User: How does a small helical protein grip a surface where exposed hydrophobic side chains lie among charges of both signs? It has to cover the greasy parts without stranding the charged ones. My target is a GGDEF domain-containing protein from an unclassified Mesorhizobium, and my starting point is a 63-residue minibinder.

Target: MNRRALNSLYGERVFGPFMSVAMFDLDHFKRTNDIYGHPVGDRVLCRFAAVIKKYDRVGVDAFRLGGEEFALVMSRMTEDKAYDLASRIGVAFGTEVVPTPRGPLRSSVSGGIGFGKEDGSSLDEVLAEADRALYAAKNAGRNRVLVLDGKADGPALRSA

Starting binder: MSRKEELLEEFRRLEERLEELGVNEEEVERSLRKAAGESVEELEEVIAYDALMVEVYERRARR

Predicted starting complex, target first:
């Protein structure tokens, strides 16, 4: 599903305490395309999409938002379970190897999670929180899923 | 009726209630389609959370 589908399904949804969004961005994807070519980059994208699909269930909806960006709407989960699920996706993708004419290619993904609040949150608010956490994950060295500490001024690091 | 069929009927009732409370119709339909592939244990879990979500939505409607 794409960005239009995300907005159609969830654009007016109230995100309560059992709903969250993970945003994922493939690490160094532009560099992968530059070095190995577009067809290899496409295979890397397909491998990530296949990893996400293994976790498809009631309460898990996946969306491709851009060329290398994905979102996962998670419902019917506590914050800890949502973090565990997103972290497992990241770890699983990190073990994938894409065969290329130049040898095996290993890639990774960074992620960030935004959580619905007790009083309810909009999709945009949860996405903004997820995006800030994703930015922190990239700045912390990539290949990780982070959440923000609601009490701190900046992102708090929370890894496996 | 089998145990799974009983759980699917209960899940349907909760999802229909969520739709009445304002949850998007297509979101509900997607959840119902996916439910057929869930195990008994998975259905029991999502039913428990749906019951909590119904309570949350009903509280917001009263406030």
């Amino acid at each position: 599903m794409n960005r239009r589908a995300l907005n159609s399904l969830y654009g007016e949804r109230v995100f309560g305490p059992f709903m969250s969004v993970a945003m994922f961005d493939l690490d160094h994807f532009k560099r992968t395309n530059d070095i190995y070519g577009h067809p290899v980059g496409d295979r890397v994208l397909c491998r990530f999409a296949a990893v996400i699909k293994k976790y498809d269930r009631v309460g898990v909806d996946a969306f491709r938002l851009g060329g290398e960006e994905f979102a996962l709407v998670m419902s019917r989960m506590t914050e800890d379970k949502a973090y565990d699920l997103a972290s497992r996706i990241g770890v699983a993708f990190g073990t994938e190897v894409v065969p290329t004419p130049r040898g095996p290619l290993r890639s990774s993904v960074s992620g960030g999670i935004g959580f619905g609040k007790e009083d309810g949150s909009s999709l945009d608010e949860v996405l903004a929180e997820a995006d800030r956490a994703l930015y922190a994950a990239k700045n912390a060295g990539r290949n990780r899923v982070l959440v923000l500490d609601g009490k701190a001024d900046g992102p708090a690091l929370r890894s496996a | 009726m089998s145990r799974k069929e009983e759980l699917l009927e209960e899940f349907r009732r909760l999802e229909e209630r969520l739709e009445e409370l304002g949850v998007n119709e297509e979101e509900v339909e997607r959840s119902l389609r996916k439910a057929a592939g869930e195990s008994v244990e998975e259905l029991e879990e999502v039913i428990a959370y749906d019951a909590l979500m119904v309570e949350v939505y009903e509280r917001r409607a009263r406030r």

Advisor: The site mixes loops with stretches of helix and strand, so shape and exposed backbone matter alongside charge. Every structure and outcome here is a computed prediction, and none comes from an assay. Each candidate is compared with the working design, the best so far. Residues belong to the binder unless marked as the target's.

User: E27, in helix 2, lies against target Y10 and R13 and forms a salt bridge with the arginine. Would E27K improve on the starting design?

Advisor: No, it is a large predicted setback, with no reliable bound arrangement. Lysine puts a positive charge where target R13 had a negative partner, probably turning attraction into repulsion.

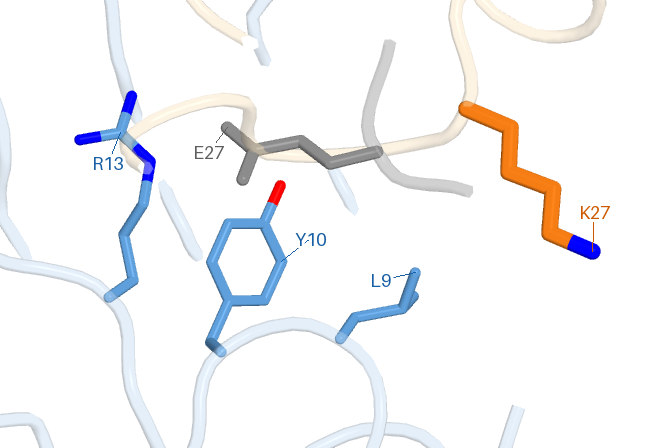
E27K overlaid on the earlier pose near target L9, Y10 and R13, with the old side chain gray, the new one orange and target residues blue. The close-ups each come from a single predicted structure, whose polar contacts are dashed; only those that persist from model to model count as bonds in the text.

User: V46, in helix 3, rests against target V58 and R76. If we make V46I, do we lose affinity?

Advisor: Yes, predicted affinity falls sharply, and the binder finds no convincing position. Isoleucine keeps valine's branch near the backbone and adds a carbon, which may be an awkward shape here.

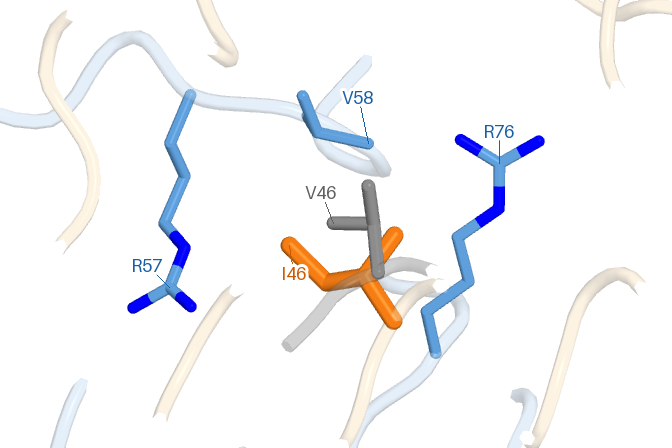
V46I with target R57, V58 and R76.

User: R30, in helix 2, touches target M1 and L9 and pairs with target D61. What verdict would you give R30K?

Advisor: Strongly unfavourable; predicted binding drops and the docking becomes uncertain. Positive charge alone seems insufficient, perhaps because lysine lacks arginine's reach and broad hydrogen-bonding tip.

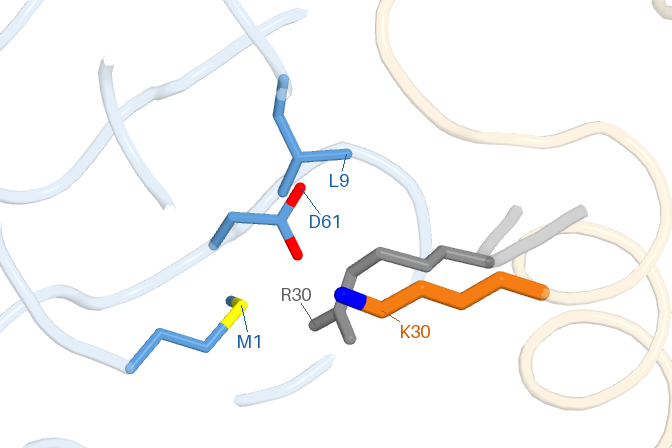
R30K overlaid on the earlier pose near target M1, L9 and D61.

User: V23, in the loop before helix 2, leans on target R13. Suppose V23Q were present. Would the binder be poorer?

Advisor: No, it is predicted to be about as good as before. Glutamine hydrogen-bonds to target R13, and N24 picks up target L9. An exposed hydrogen bond may gain little over those made with water. We keep valine.

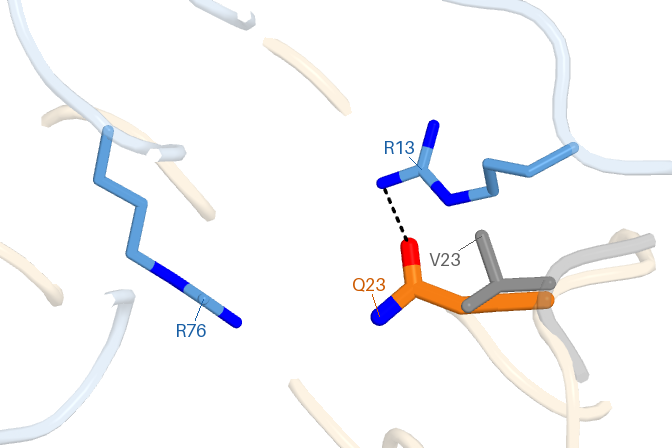
V23Q with target R13 and R76.

User: Would V23A, replacing that same contact with target R13, improve the working design?

Advisor: Yes, it is a predicted improvement, and we carry it forward. Alanine only grazes target R13, but N24 gains target L9 and M53 gains target F18 and R76, while V46 loses the latter. A small, unbranched residue may let the surrounding binder settle better.

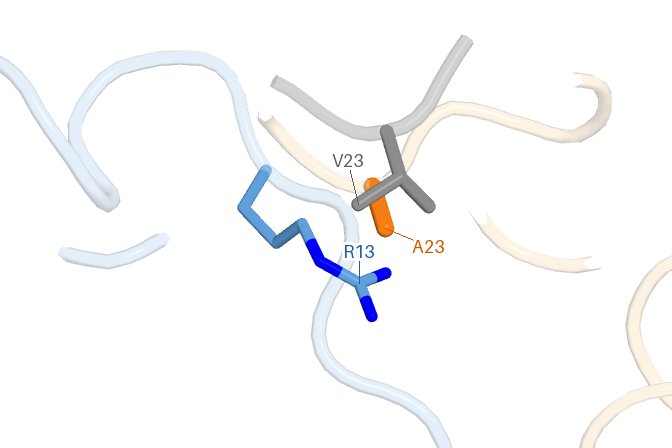
V23A with target R13.

User: L52, in helix 3, sits against target F18. If we make L52F, does affinity suffer?

Advisor: Yes, predicted affinity falls steeply, leaving no trustworthy complex. Aromatic rings can pair well, but this spot may lack room for one that leucine's flexible shape would not need.

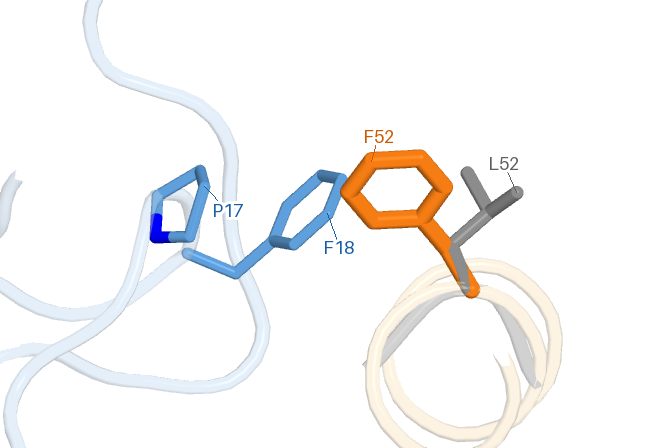
L52F overlaid on the earlier pose near target P17 and F18.

User: R30 now touches target M1 and still pairs with target D61. How would you judge R30E?

Advisor: Very unfavourable; predicted binding goes down and no dependable placement emerges. The likely cause is one carboxylate facing another where there was a salt bridge.

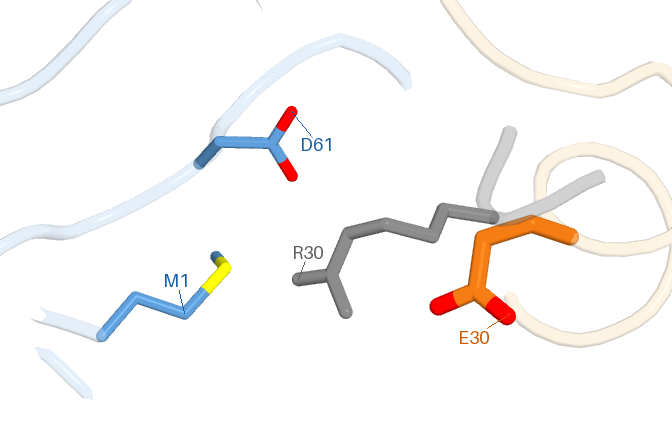
R30E with target M1 and D61.

User: S31, in helix 2, just brushes target V58 and R76. With S31W, would the binder be poorer?

Advisor: Yes, far poorer in the prediction, which cannot place it with any certainty. Light contact need not mean spare room, and tryptophan probably crowds the interface.

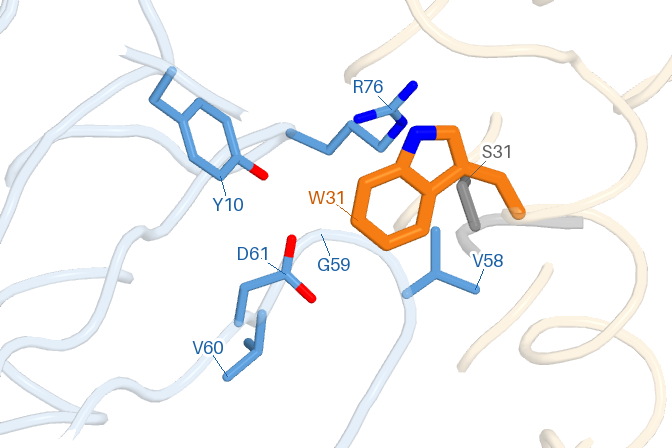
S31W with target Y10, V58, G59, V60, D61 and R76.

User: E26 rests on target L9, while E27 meets target Y10 and pairs with target R13. Would E26I with E27L be an improvement?

Advisor: No, a major predicted setback, with the binding position unresolved. Two hydrophobic side chains cannot supply the salt bridge, a plausible cost, although neither swap can be blamed alone.

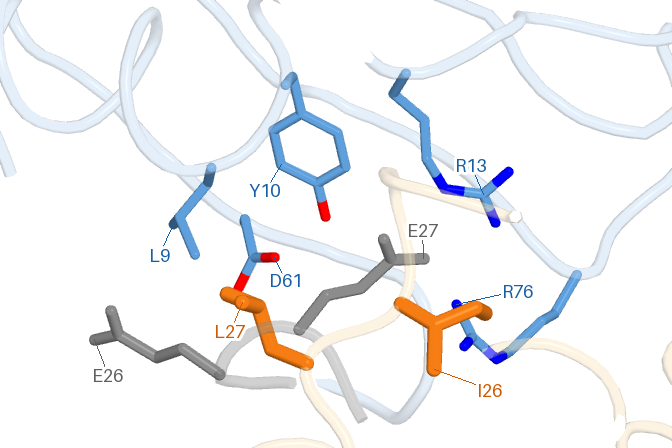
E26I and E27L overlaid on the earlier pose near target L9, Y10, R13, D61 and R76.

User: R60, late in helix 3, touches target V14 and hydrogen-bonds to the backbone of target D119. Do we lose affinity with R60L?

Advisor: No, we are predicted to gain it, so R60L joins V23A in the working design. Leucine lies against target D119. Y57 gives up its hydrogen bonds to target R13 and V14, instead bonding to the backbone of target P17 and touching target G16 and M19. A compact hydrophobic side chain may fit these loops better, though the gain could also come from Y57's rearrangement.

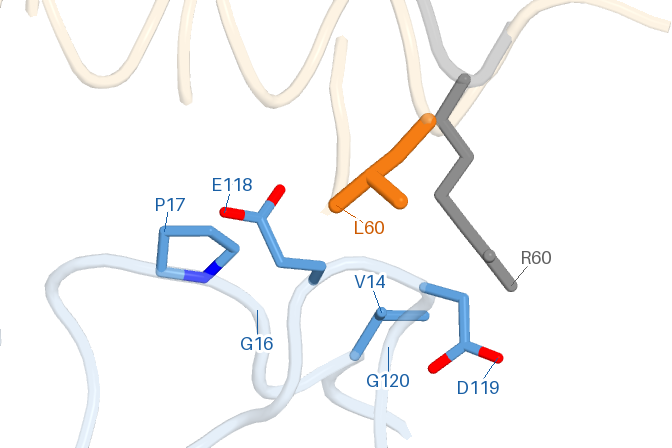
R60L with target V14, G16, P17, E118, D119 and G120.

User: E15, in helix 1, lies against target R76 and forms a salt bridge with it. What is the verdict on E15M?

Advisor: Neutral; predicted binding is flat, and E15 stays. Methionine hardly reaches target R76, and E27 also loses a salt bridge to that arginine, while K34 gains a hydrogen bond to the backbone of target R57. D50 still pairs with target R76, which may make E15 dispensable.

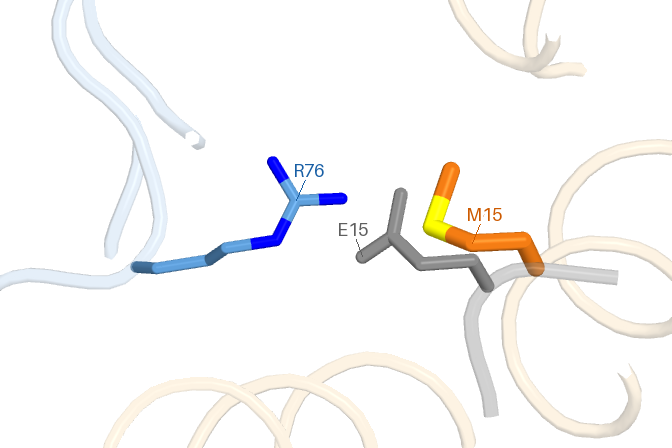
E15M with target R76.

User: R30 meets target M1 and D61, and M53, in helix 3, covers target F18, M19 and R76. Suppose R30I and M53I were both present. Would the binder be poorer?

Advisor: Yes, it is predicted to be poorer. I30 touches target L9 but has no salt bridge, and I53 keeps target F18 and R76 but loses target M19. Either loss could contribute. The contacts don't explain why this pair suffers less than R30K did.

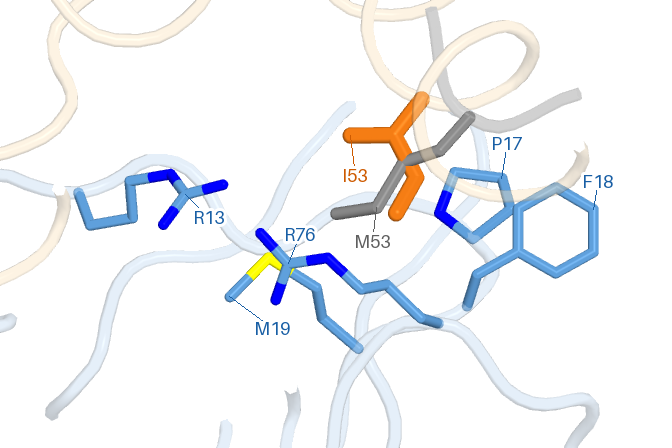
M53I with target R13, P17, F18, M19 and R76.

User: E38, in the loop after helix 2, touches target V58 and hydrogen-bonds to its backbone. Would E38L improve things?

Advisor: No, it is a severe predicted setback, and no credible docking remains. Leucine's side chain cannot hydrogen-bond, so it may leave that stretch of target backbone without a partner.

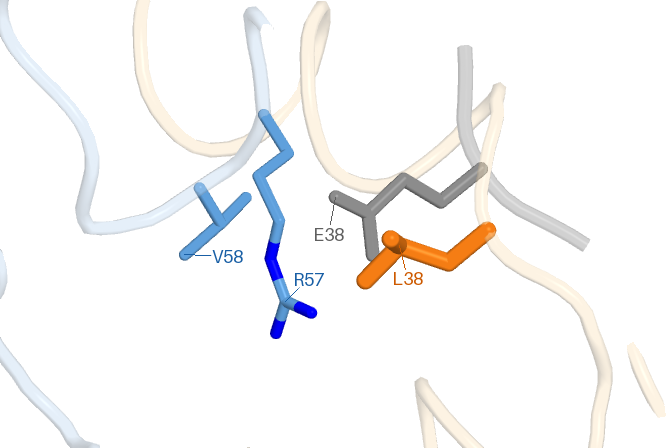
E38L with target R57 and V58.

User: E26 touches target L9, and D50, in helix 3, pairs with target R76. If we make E26D and D50P, do we lose affinity?

Advisor: Yes, predicted affinity falls a long way, with no well-defined complex. Proline removes the charge and tends to disrupt a helix, while aspartate shortens the reach toward target L9. I suspect the proline, but the pair cannot show that.

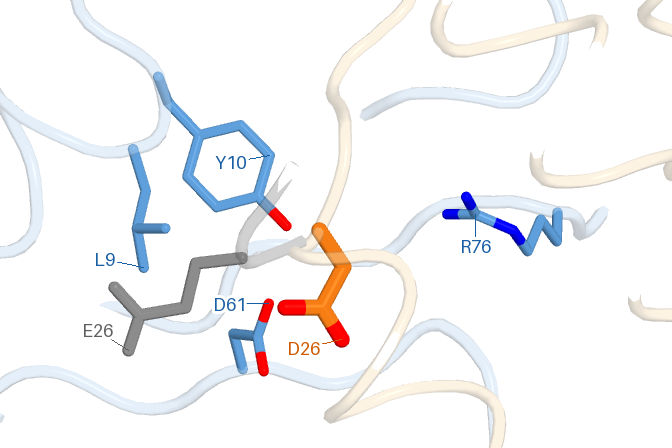
E26D overlaid on the earlier pose near target L9, Y10, D61 and R76.

User: In helix 3, V46 now touches only target V58, and V56 touches target P17. What verdict would you give V46L with V56W?

Advisor: Favourable; predicted binding goes up, and both enter the working design. L46 reaches target V58 and R76. W56 spreads across target V14, G16, P17, E118 and G120 and hydrogen-bonds to the backbone of target E118. Y57 regains its bonds to target R13 and V14.

The large ring plausibly bridges two target loops, and leucine, branching farther out, may fit where isoleucine did not. The credit belongs to the pair.

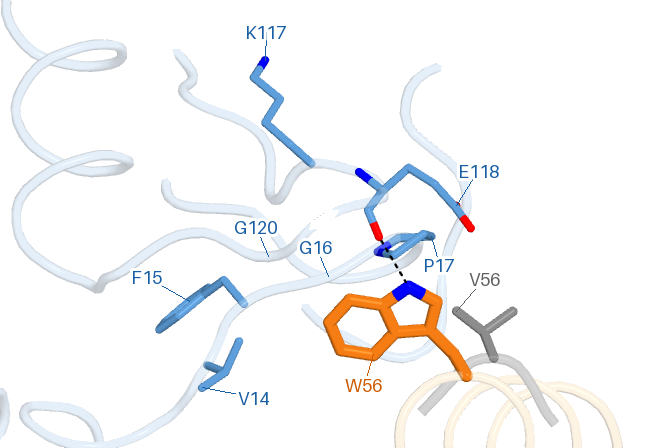
V56W with target V14, F15, G16, P17, K117, E118 and G120.

User: E27 touches target Y10 and pairs with target R13, while E38 holds the backbone of target V58. Would E27Y with E38L make a poorer binder?

Advisor: Yes, the prediction is poorer. Y27 lies against target Y10 and R13 and hydrogen-bonds to target R76, as S31 now does, but the salt bridge is gone. L38 scarcely meets target V58. The new bonds apparently do not repay the losses. The drop is milder than with E38L alone, but the working design has changed since then, so tyrosine cannot be credited.

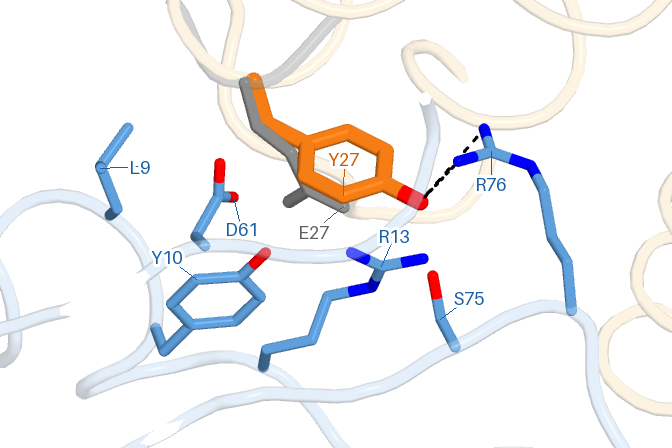
E27Y with target L9, Y10, R13, D61, S75 and R76.

User: M53 contacts target F18, M19 and R76. Would M53L be an improvement?

Advisor: No, it is a lateral change in predicted binding, so methionine stays. Leucine keeps only target M19, and Y49 loses target T78. Hydrophobic cover of target M19 may be enough from this position.

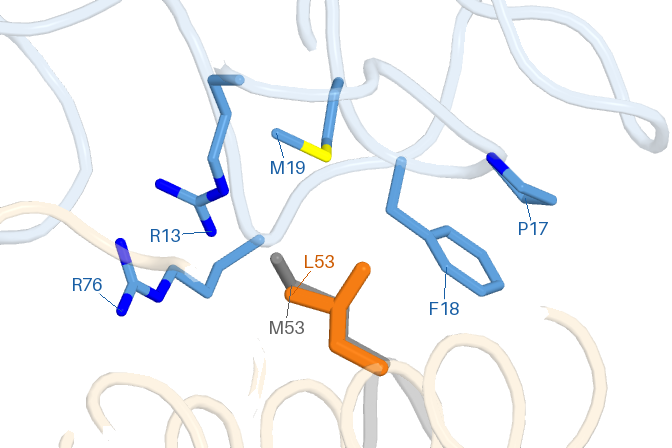
M53L with target R13, P17, F18, M19 and R76.

User: E38 still touches target V58 and bonds to its backbone. Does E38Q cost affinity?

Advisor: No, predicted affinity is kept, and the working design is unchanged. Glutamine preserves both contacts and adds one with target R57. Set beside leucine, this suggests that hydrogen bonding matters here more than negative charge.

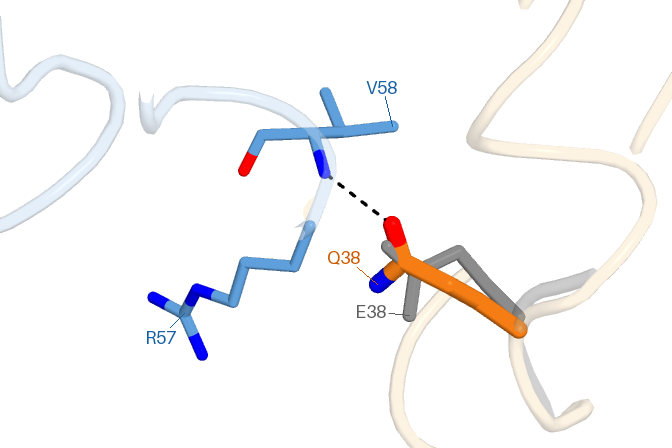
E38Q with target R57 and V58.

User: R30 still meets target M1 and D61. How would you judge R30E in the current working design?

Advisor: Strongly unfavourable again; predicted binding goes down. E30 makes no lasting target contact. N24 loses target S8 and L9, and E26 leaves target L9 and ends up near the like charge of target D61. Without the arginine, this end of helix 2 seems to slip out of place.

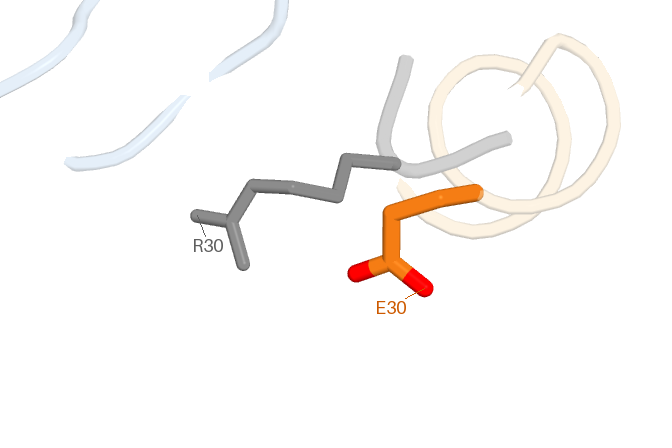
R30E with the old binder laid onto the new pose and no target residue close enough to draw.

User: Which design is best overall?

Advisor: The one carrying V23A, V46L, V56W and R60L. It is predicted to bind far better than the start, with a confidently modelled interface.

Final binder: MSRKEELLEEFRRLEERLEELGANEEEVERSLRKAAGESVEELEELIAYDALMVEWYERLARR

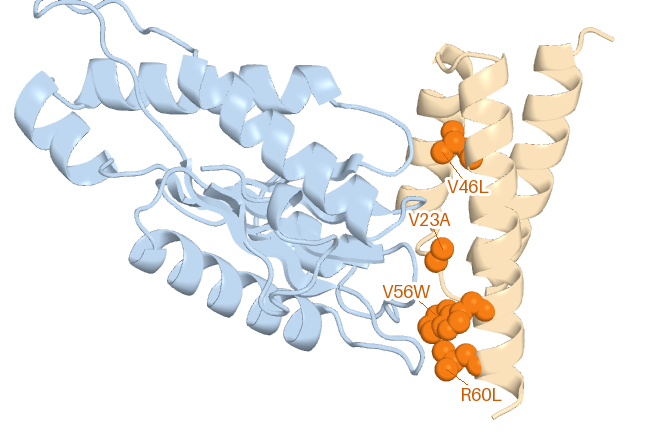
The whole final complex, with the target pale blue, the binder pale orange and side chains that differ from the start as orange spheres.

User: So what does this target want from a binder?

Advisor: The predictions favor charged anchors on helix 2: glutamate at 27 for target R13 and arginine at 30 for target D61. K34 also pairs with target D56 and D61, though it is never varied. Position 38 suits a polar side chain that bonds to the backbone of target V58, and position 23 suits alanine.

On helix 3, they favor shaped hydrophobic contacts: leucine at 52 against target F18, methionine or leucine at 53 over target M19, and leucine at 60, finally beside target V14. Leucine at 46 and tryptophan at 56 are supported as a pair. Y49 covers target F18 and R76, D50 pairs with that arginine, and Y57 bonds to target R13 and V14, but none is tested alone.

The predictions argue against reversing either anchor's charge, lysine at 30, bulky rings at 31 or 52, isoleucine at 46, leucine at 38 and, less certainly, proline within helix 3.